Side-chain requirements for a nanobody against a Bartonella DUF6998 domain

A surface that mixes exposed charges with aromatic rings poses a chemical problem: a binder must cover the nonpolar parts without taking water away from polar groups it cannot pair with. The site examined here, on a DUF6998 domain-containing protein from Bartonella, is such a surface, and the binder is a 125-residue nanobody. All structures and effects are computational predictions, and none has been checked by experiment.

Target sequence: MASSPTILKQSIAELLAICDKLREAYPARSFALDGVLLGDIGKTLAEADYFLKILSPKQQQHNAVSTHPDNHGAKIELRVTMQDSIFYMGVTEERVPDYYLGLKIKHNGDLEEIYNGPGWLINEYFGFKNKQIKTTSRTLDIKRLKQLNKDPRANLKIRKRP

Starting nanobody: QVQLVESGGGSVQAGGSLRLSCVASGDTSYTKVLGWFRQAPGKEREGVAALRISDGSTYYADSVKGRFTVSLDNAKNTVYLQMNSLKPEDTALYYCAARNLSFEVYGLSALYLYWGQGTQVTVSA

Predicted structure:
């Protein structure tokens, strides 16, 4: 099976329909499509669209590496969201990725780049060099990340497949 | 915001030696790799040597292996390029460059954010 993007996009639509049905029945809760399932969908879509390889779960520092010759082996933190915020694990010097690829999954299954660029630029922009930071992760606002993605220093990007 | 200032260029006869210096200043806290590039007239800029700060790993272009040595003085934020057994083909404008990315593709100029003004090296036959 060389490609199956149709099954993922159709499955997203079905999952969202189930989420809508649950919200109608139990309106006090969001029933958001998120978590490990959304992560696995996002990883599969990204591996098809970008020159990257997803790492096994036992490699906890970064979840992907670049396969493009220009930056082969560069460490990638890949995150996906359907919300207005996105997870970032690269807060500390030990964990900052070479690249961060933050993607929004649209309701039709299409990917929108929130941020594709160096991890160090995120840490500079959000001020994570503070020595008082005790946690290894943050939830970041996607509007701010999209603005940062316009910085010329974010033009060092993970390559998309043709 | 990293500033890089090269020095030590000049003219030398073939077989001679020169030592280039590059002082890095500004916010170097994100700097992961320091490198040397060169550009001869009418040629593309090419990677010459590089050093990764975290573990001291080095890279050399095939044309300079065994003749050039890159080294770092962390206390002075200064990277050096010792150039021995110089050839006329080494004549070029030599640039110091810095990047905030640590992965092991060193010789591509597009990966470097910060550049010095260059220092001329001329090797006469």
């Amino acid at each position: 099976m060389a490609s199956s993007p149709t099954i993922l996009k159709q499955s997203i639509a079905e999952l969202l329909a189930i989420c809508d049905k649950l919200r109608e029945a139990y309106p006090a809760r969001s029933f958001a499509l998120d978590g490990v399932l959304l992560g696995d969908i996002g990883k599969t879509l990204a591996e098809a669209d970008y020159f990257l390889k997803i790492l096994s779960p036992k490699q906890q520092q970064h979840n992907a590496v670049s396969t493009h010759p220009d930056n082969h082996g560069a460490k990638i933190e890949l995150r996906v969201t359907m919300q207005d915020s996105i997870f970032y694990m690269g807060v500390t010097e030990e964990r900052v990725p070479d690249y961060y690829l933050g993607l929004k999954i649209k309701h039709n299954g299409d990917l929108e780049e929130i941020y594709n660029g160096p991890g160090w630029l995120i840490n500079e922009y959000f001020g994570f060099k503070n020595k008082q930071i005790k946690t290894t992760s943050r939830t970041l606002d996607i509007k701010r990340l999209k603005q940062l993605n316009k910085d010329p220093r974010a033009n060092l990007k993970i390559r998309k497949r043709p | 915001q990293v500033q890089l200032v090269e020095s030590g260029g000049g003219s030398v006869q073939a077989g001679g030696s020169l030592r280039l210096s590059c002082v890095a200043s500004g916010d170097t806290s994100y700097t992961k790799v320091l490198g040397w590039f060169r550009q001869a007239p009418g040629k593309e800029r090419e990677g010459v040597a590089a050093l990764r700060i975290s573990d001291g790993s080095t890279y050399y272009a095939d044309s300079v292996k065994g003749r050039f040595t890159v080294s770092l003085d962390n206390a002075k934020n200064t990277v050096y390029l010792q150039m021995n057994s110089l050839k006329p083909e080494d004549t070029a404008l030599y640039y110091c460059a810095a990047r905030n990315l640590s992965f092991e593709v060193y010789g591509l100029s597009a990966l470097y954010l910060y550049w010095g003004q260059g220092t001329q090296v001329t090797v006469s036959a």

Residues are numbered sequentially along each chain, without an antibody numbering scheme. In the starting model, the binder's CDR1 loop forms salt bridges from D27 to target K129 and from K32 to target E93, while Y30 lies against the target helix bearing W120. CDR3 stretches from W120 past target D98 to the target loop holding D70 and N71. Every change is made in the nanobody, and each round is compared with the parent sequence, the best design up to that point.

Round 1 makes L101→F + S102→I in CDR3. L101 only grazes the target around D98, Y99 and P118, while S102 donates a hydrogen bond to target D98. The variant is predicted to bind far more weakly, and no reliable complex emerges. Isoleucine has no hydroxyl to offer the carboxylate, a plausible cause, although the larger ring at 101 may also contribute.

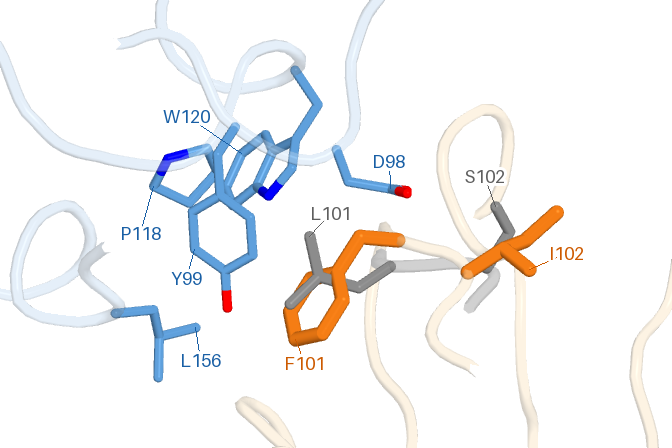
L101→F + S102→I near target D98, Y99 and P118, with old side chains gray, new ones orange and target residues blue, as in all close-ups. In every panel, a dashed line is a polar contact in that particular model; the text follows the consensus of the predictions, so the two can differ.

Round 2 combines S57→N + L101→Y + L108→R. S57 in CDR2 has no consistent target contact, L101 has only marginal ones, and L108 in CDR3 rests against target D70. The predicted effect is positive, and this variant becomes the parent sequence. R108 adds a salt bridge to D70, Y101 lies against target D98, Y99 and P118, and N57 stays out of the interface. Binder Y30 shifts from target E124 to E93, and K32 loses its salt bridge. Pairing an acid with arginine in place of leucine is an attractive explanation, but the round cannot apportion credit.

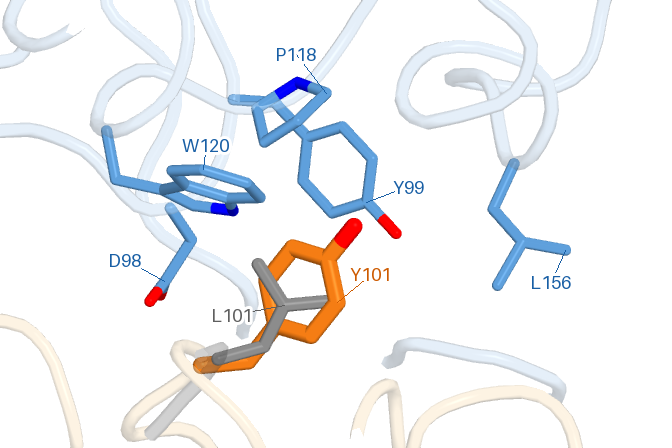
L101→Y beside target D98, Y99 and P118.

Round 3 makes Y101→H + S102→N + R108→V. The old residues supply, respectively, the contact with target D98, Y99 and P118, hydrogen bonding to D98, and the salt bridge to target D70. The combination is predicted to be strongly deleterious, leaving the binder without a well-defined position. Valine removes the charge, and asparagine may be unable to reproduce serine's short reach to D98.

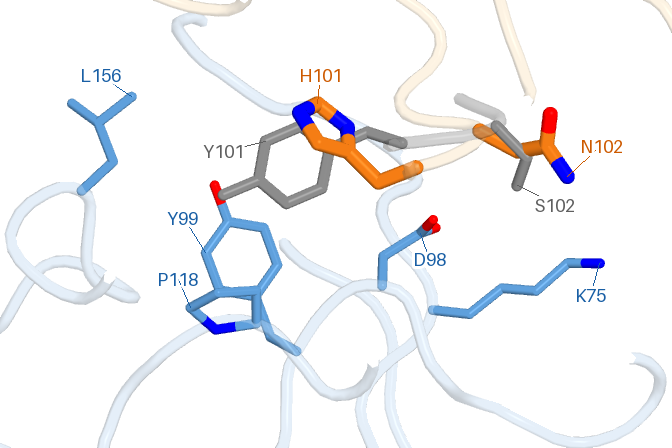
Y101→H + S102→N with target D98, Y99 and P118.

Round 4 tests Y30→F alone, at a CDR1 residue that touches target E93, W120 and K129. The variant is expected to be a much weaker binder. The phenylalanine still meets W120 and K129, but it leaves E93 for target N123 and E124. Because only a hydroxyl is removed, that group probably helps seat the ring among polar neighbors, although no specific hydrogen bond is identified.

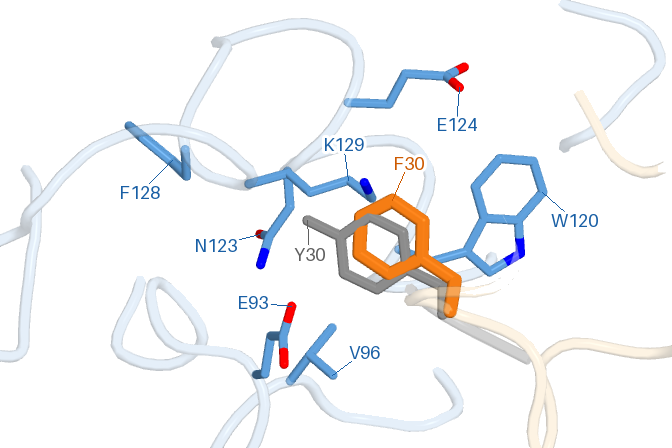
Y30→F among target E93, W120, N123, E124 and K129.

Round 5 introduces Y30→W + Y101→D + L113→F. Y30 and the CDR3 residue L113 both touch target W120, and Y101 adjoins target D98. These changes are predicted to destabilize the complex severely, and no dependable arrangement is found. Larger rings may crowd W120, and an aspartate could be repelled by D98.

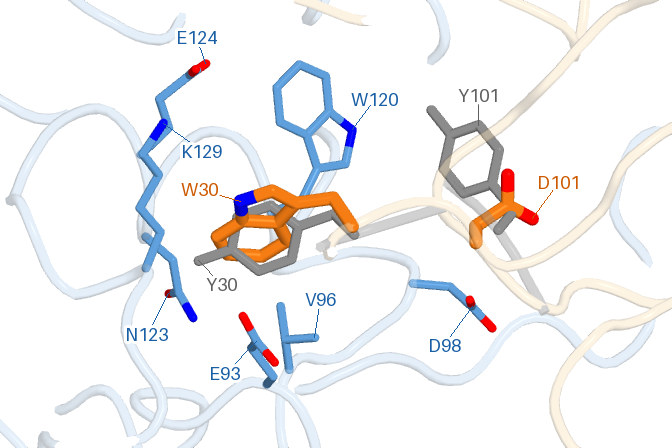
Y30→W + Y101→D with target E93, D98 and W120.

Round 6 makes R108→Y, replacing an arginine that both leans on target D70 and pairs with its charge. The variant is predicted to bind more weakly. Tyrosine keeps the contact but cannot form the salt bridge. This single change suggests that the positive charge is useful beyond simply covering D70.

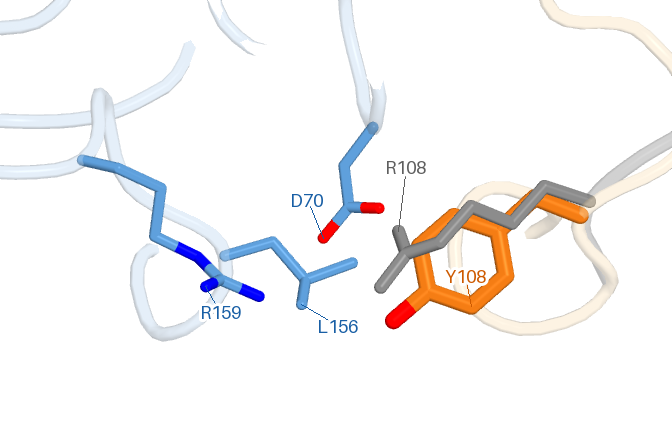
R108→Y near target D70, L156 and R159.

Round 7 pairs N100→G + L111→Q in CDR3. N100 sits against target W120, and L111 brushes target D70, Y99 and L156. The predicted effect is strongly negative, with no credible binding mode. Glycine gives up the side chain facing W120 and may loosen the loop, while glutamine puts a polar group near a partly nonpolar patch.

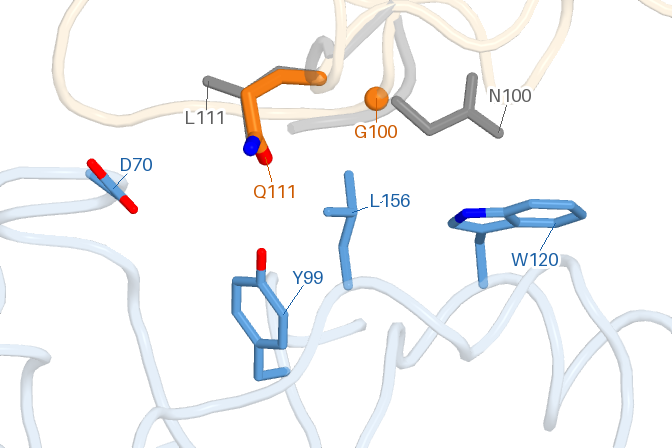
N100→G + L111→Q with target D70, Y99, W120 and L156.

Round 8 makes S29→A + V105→I + R108→G. S29 in CDR1 now only skims target E93, V105 in CDR3 contacts target D70 and N71, and R108 pairs with D70. The variant is expected to be a far weaker binder, and its placement is uncertain. The lost salt bridge probably contributes, but removing it in round 6 cost less, so glycine's flexibility or the other changes may add to the penalty.

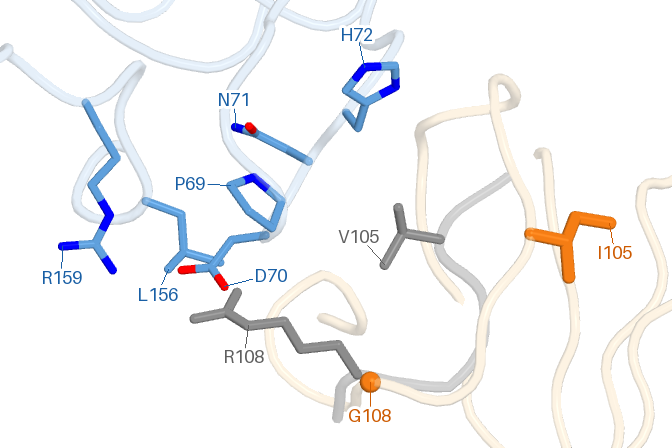
V105→I + R108→G beside target P69, D70, N71 and H72.

Round 9 tests Y30→V, at the tyrosine that spans target E93, W120 and K129. The change is predicted to be highly deleterious, and the model no longer settles on a complex. A short, branched side chain presumably cannot cover this span, and like phenylalanine it lacks a polar tip.

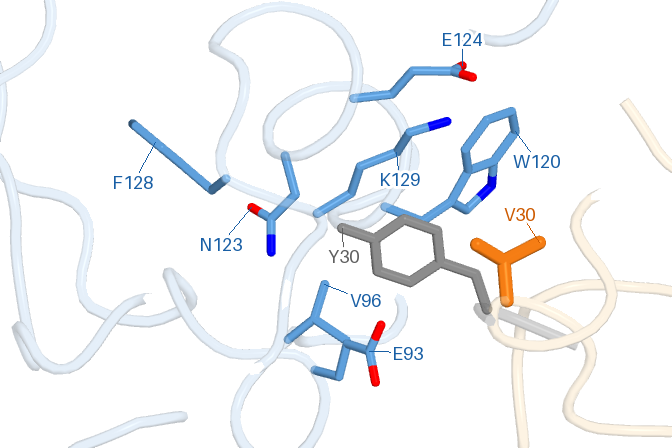
Y30→V with target E93, W120 and K129.

Round 10 combines Y101→R + F103→L + V105→A. Along CDR3, Y101 meets target D98, Y99 and P118, F103 meets target N71, A74 and D98, and V105 meets target D70 and N71. The variant is predicted to bind much more weakly and has no trustworthy docked structure. Trimming two nonpolar side chains may remove more than an arginine near D98 could repay.

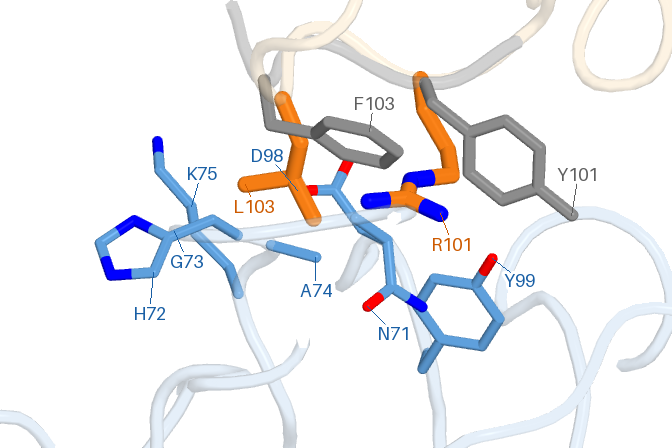
Y101→R + F103→L with target N71, A74, D98 and Y99.

Round 11 makes N100→M + Y101→W + L111→R. N100 touches target W120, Y101 lies by target Y99 and P118, and L111 lightly contacts target D70, Y99 and L156. The set is predicted to destabilize the complex greatly, and the binding geometry is unresolved. All three replacements are larger, so crowding is possible, but no single cause can be assigned.

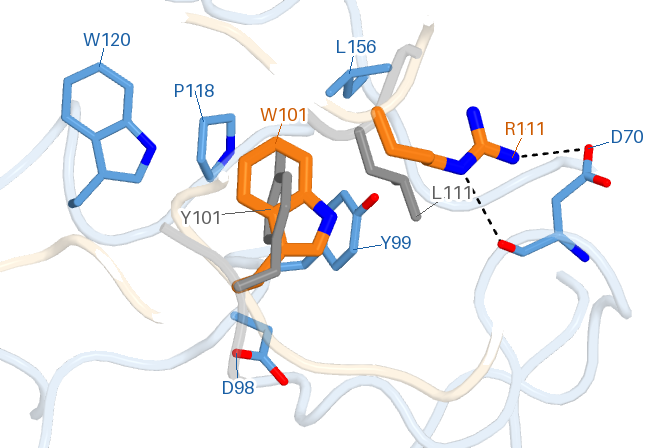
Y101→W + L111→R with target D70, D98, Y99 and L156.

Round 12 joins Y30→M + R108→S, altering the CDR1 contact with target W120 and the CDR3 salt bridge to target D70. The predicted effect is large and negative, and no convincing complex forms in the model. Methionine lacks tyrosine's ring and hydroxyl, and serine is short and uncharged, so both ends of the interface probably suffer.

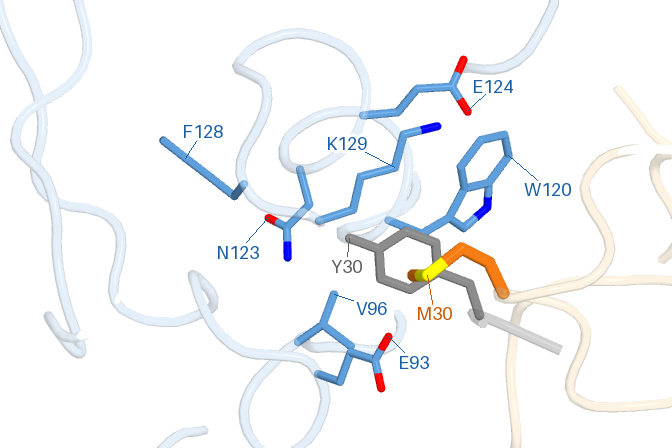
Y30→M with target E93, W120 and K129.

Round 13 makes N100→T + Y101→V + A110→E. N100 and Y101 face target W120 and the D98 region, respectively, and A110 in CDR3 is at the edge of contact with target L156. The variant is expected to be a much weaker binder, with no reliable orientation. Adjacent beta-branched residues may distort the loop, and glutamate adds negative charge on the side facing target D70.

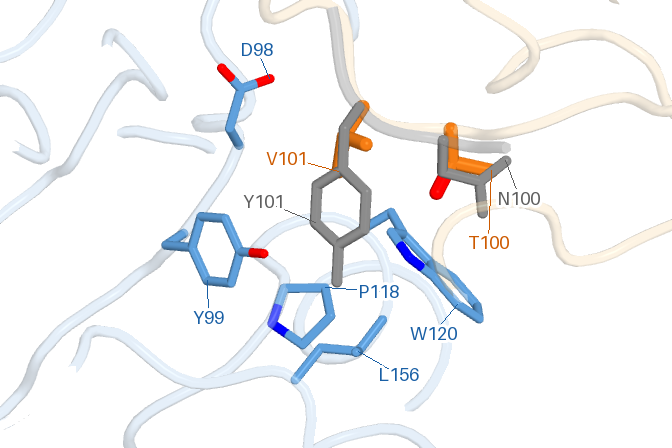
N100→T + Y101→V with target D98, Y99, P118 and W120.

Round 14 introduces D27→R + L113→A + Y114→L. D27 forms a salt bridge with target K129, L113 touches target W120, and Y114 has no persistent contact. The combination is predicted to be deleterious. None of the new residues engages the target consistently, although binder S29 moves against target E93. The lost charge pair and the reduced cover of W120 are both plausible causes.

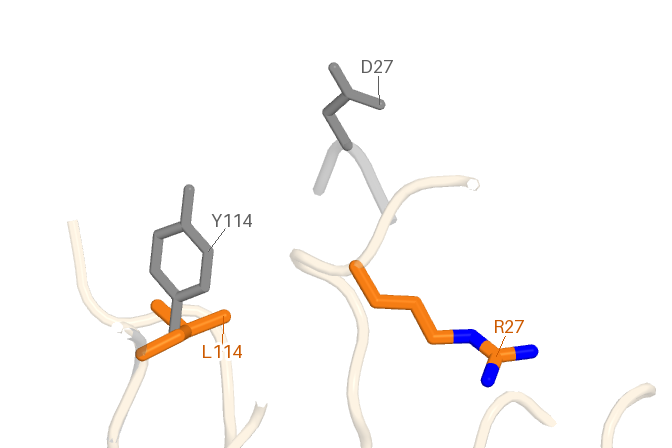
D27→R + Y114→L, with no target residue close enough to be drawn.

Round 15 isolates F103→L, whose original ring rests against target N71, A74 and D98. The variant is predicted to bind far more weakly, and the model cannot place it with confidence. Leucine is also hydrophobic, so the size or flat shape of the ring appears to matter. This change could by itself account for round 10.

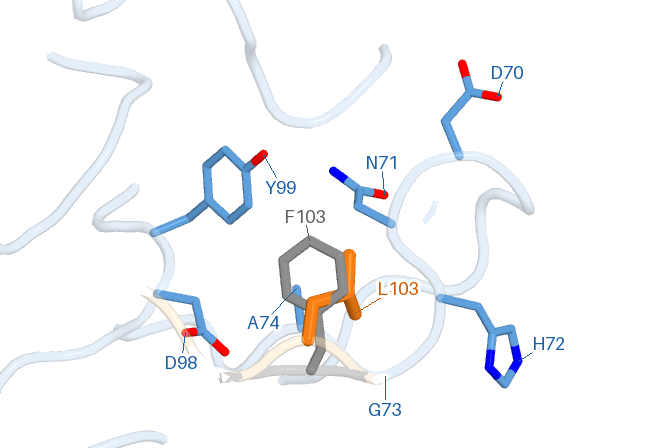
F103→L beside target N71, A74, D98 and Y99.

Round 16 makes Y101→L + A110→K. Y101 contacts target D98, Y99 and P118, and A110 just reaches target L156. The variant is expected to be a stronger binder and becomes the parent sequence. The restored leucine keeps close contact only with D98, and K110 still only grazes L156, so the contacts do not explain the gain. Added positive charge near an acidic surface may help, and tyrosine is evidently not required at 101.

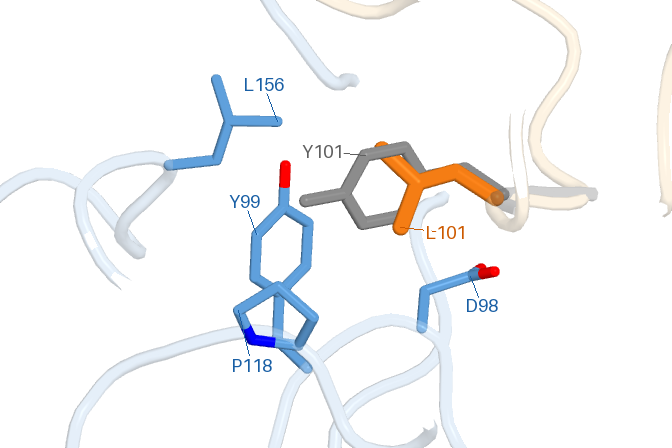
Y101→L with target D98, Y99, P118 and L156.

Round 17 tests L111→F, at a leucine in loose contact with target D70, Y99 and L156. The change is predicted to stabilize the complex and is carried forward. F111 sits firmly against target D70, N71 and L156, and neighboring binder K110 gains a salt bridge to D70. Binder Y30 loses contact with target V96, and F103 with target D98 and Y99. The ring probably fills space that leucine left open and shifts the lysine toward the acid.

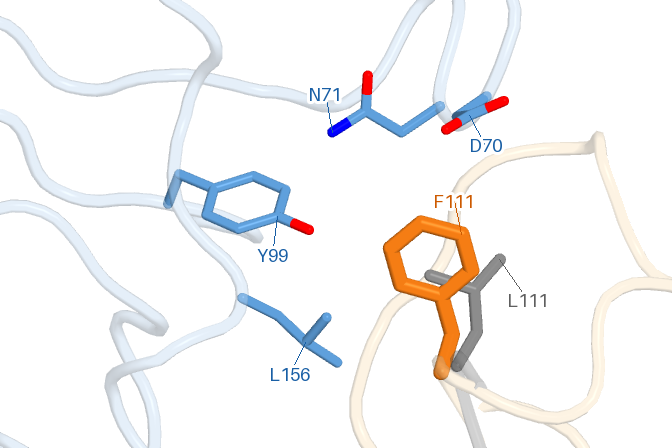
L111→F among target D70, N71, Y99 and L156.

Round 18 makes V105→P, where valine lies against target D70 and N71. The predicted effect is strongly negative. Proline makes no lasting target contact, and binder R108 no longer rests against D70, although F103 regains target D98 and Y99. Proline's constrained backbone likely reshapes this stretch of CDR3.

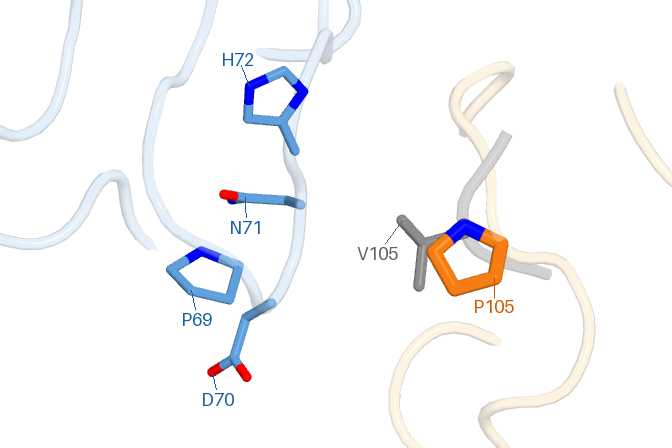
V105→P near target P69, D70, N71 and H72.

The best design overall comes from round 17 and differs from the start by S57→N + L108→R + A110→K + L111→F. It is predicted to bind much more tightly than the starting nanobody, and its interface is modelled with confidence.

Final nanobody: QVQLVESGGGSVQAGGSLRLSCVASGDTSYTKVLGWFRQAPGKEREGVAALRISDGNTYYADSVKGRFTVSLDNAKNTVYLQMNSLKPEDTALYYCAARNLSFEVYGRSKFYLYWGQGTQVTVSA

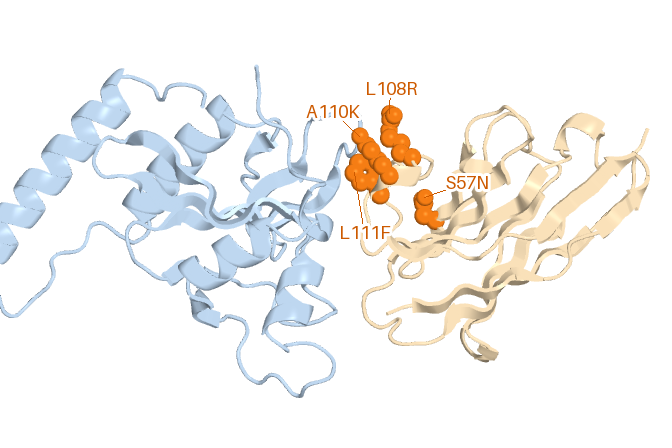
The final complex, with the target pale blue, the binder pale orange and side chains that differ from the start shown as orange spheres.

The predictions favor a binder that surrounds target D70 with positive charge and close nonpolar contact: arginine at 108, lysine at 110, valine at 105 and phenylalanine at 111, which also reaches target L156. They favor phenylalanine at 103 against target N71 and A74, and tyrosine, hydroxyl included, at 30 against target E93, W120 and K129. Single changes support the choices at 30, 103, 105, 108 and 111, while lysine at 110 appears only in combination.

Support is less direct for keeping binder S102 as a hydrogen-bond partner for target D98, L101 beside it, N100 and L113 against target W120, and D27 opposite target K129. N57 has no demonstrated role. The predictions argue against a smaller aliphatic residue at 30 or 103, loss of the hydroxyl at 30, proline at 105, and removal of the charge at 108.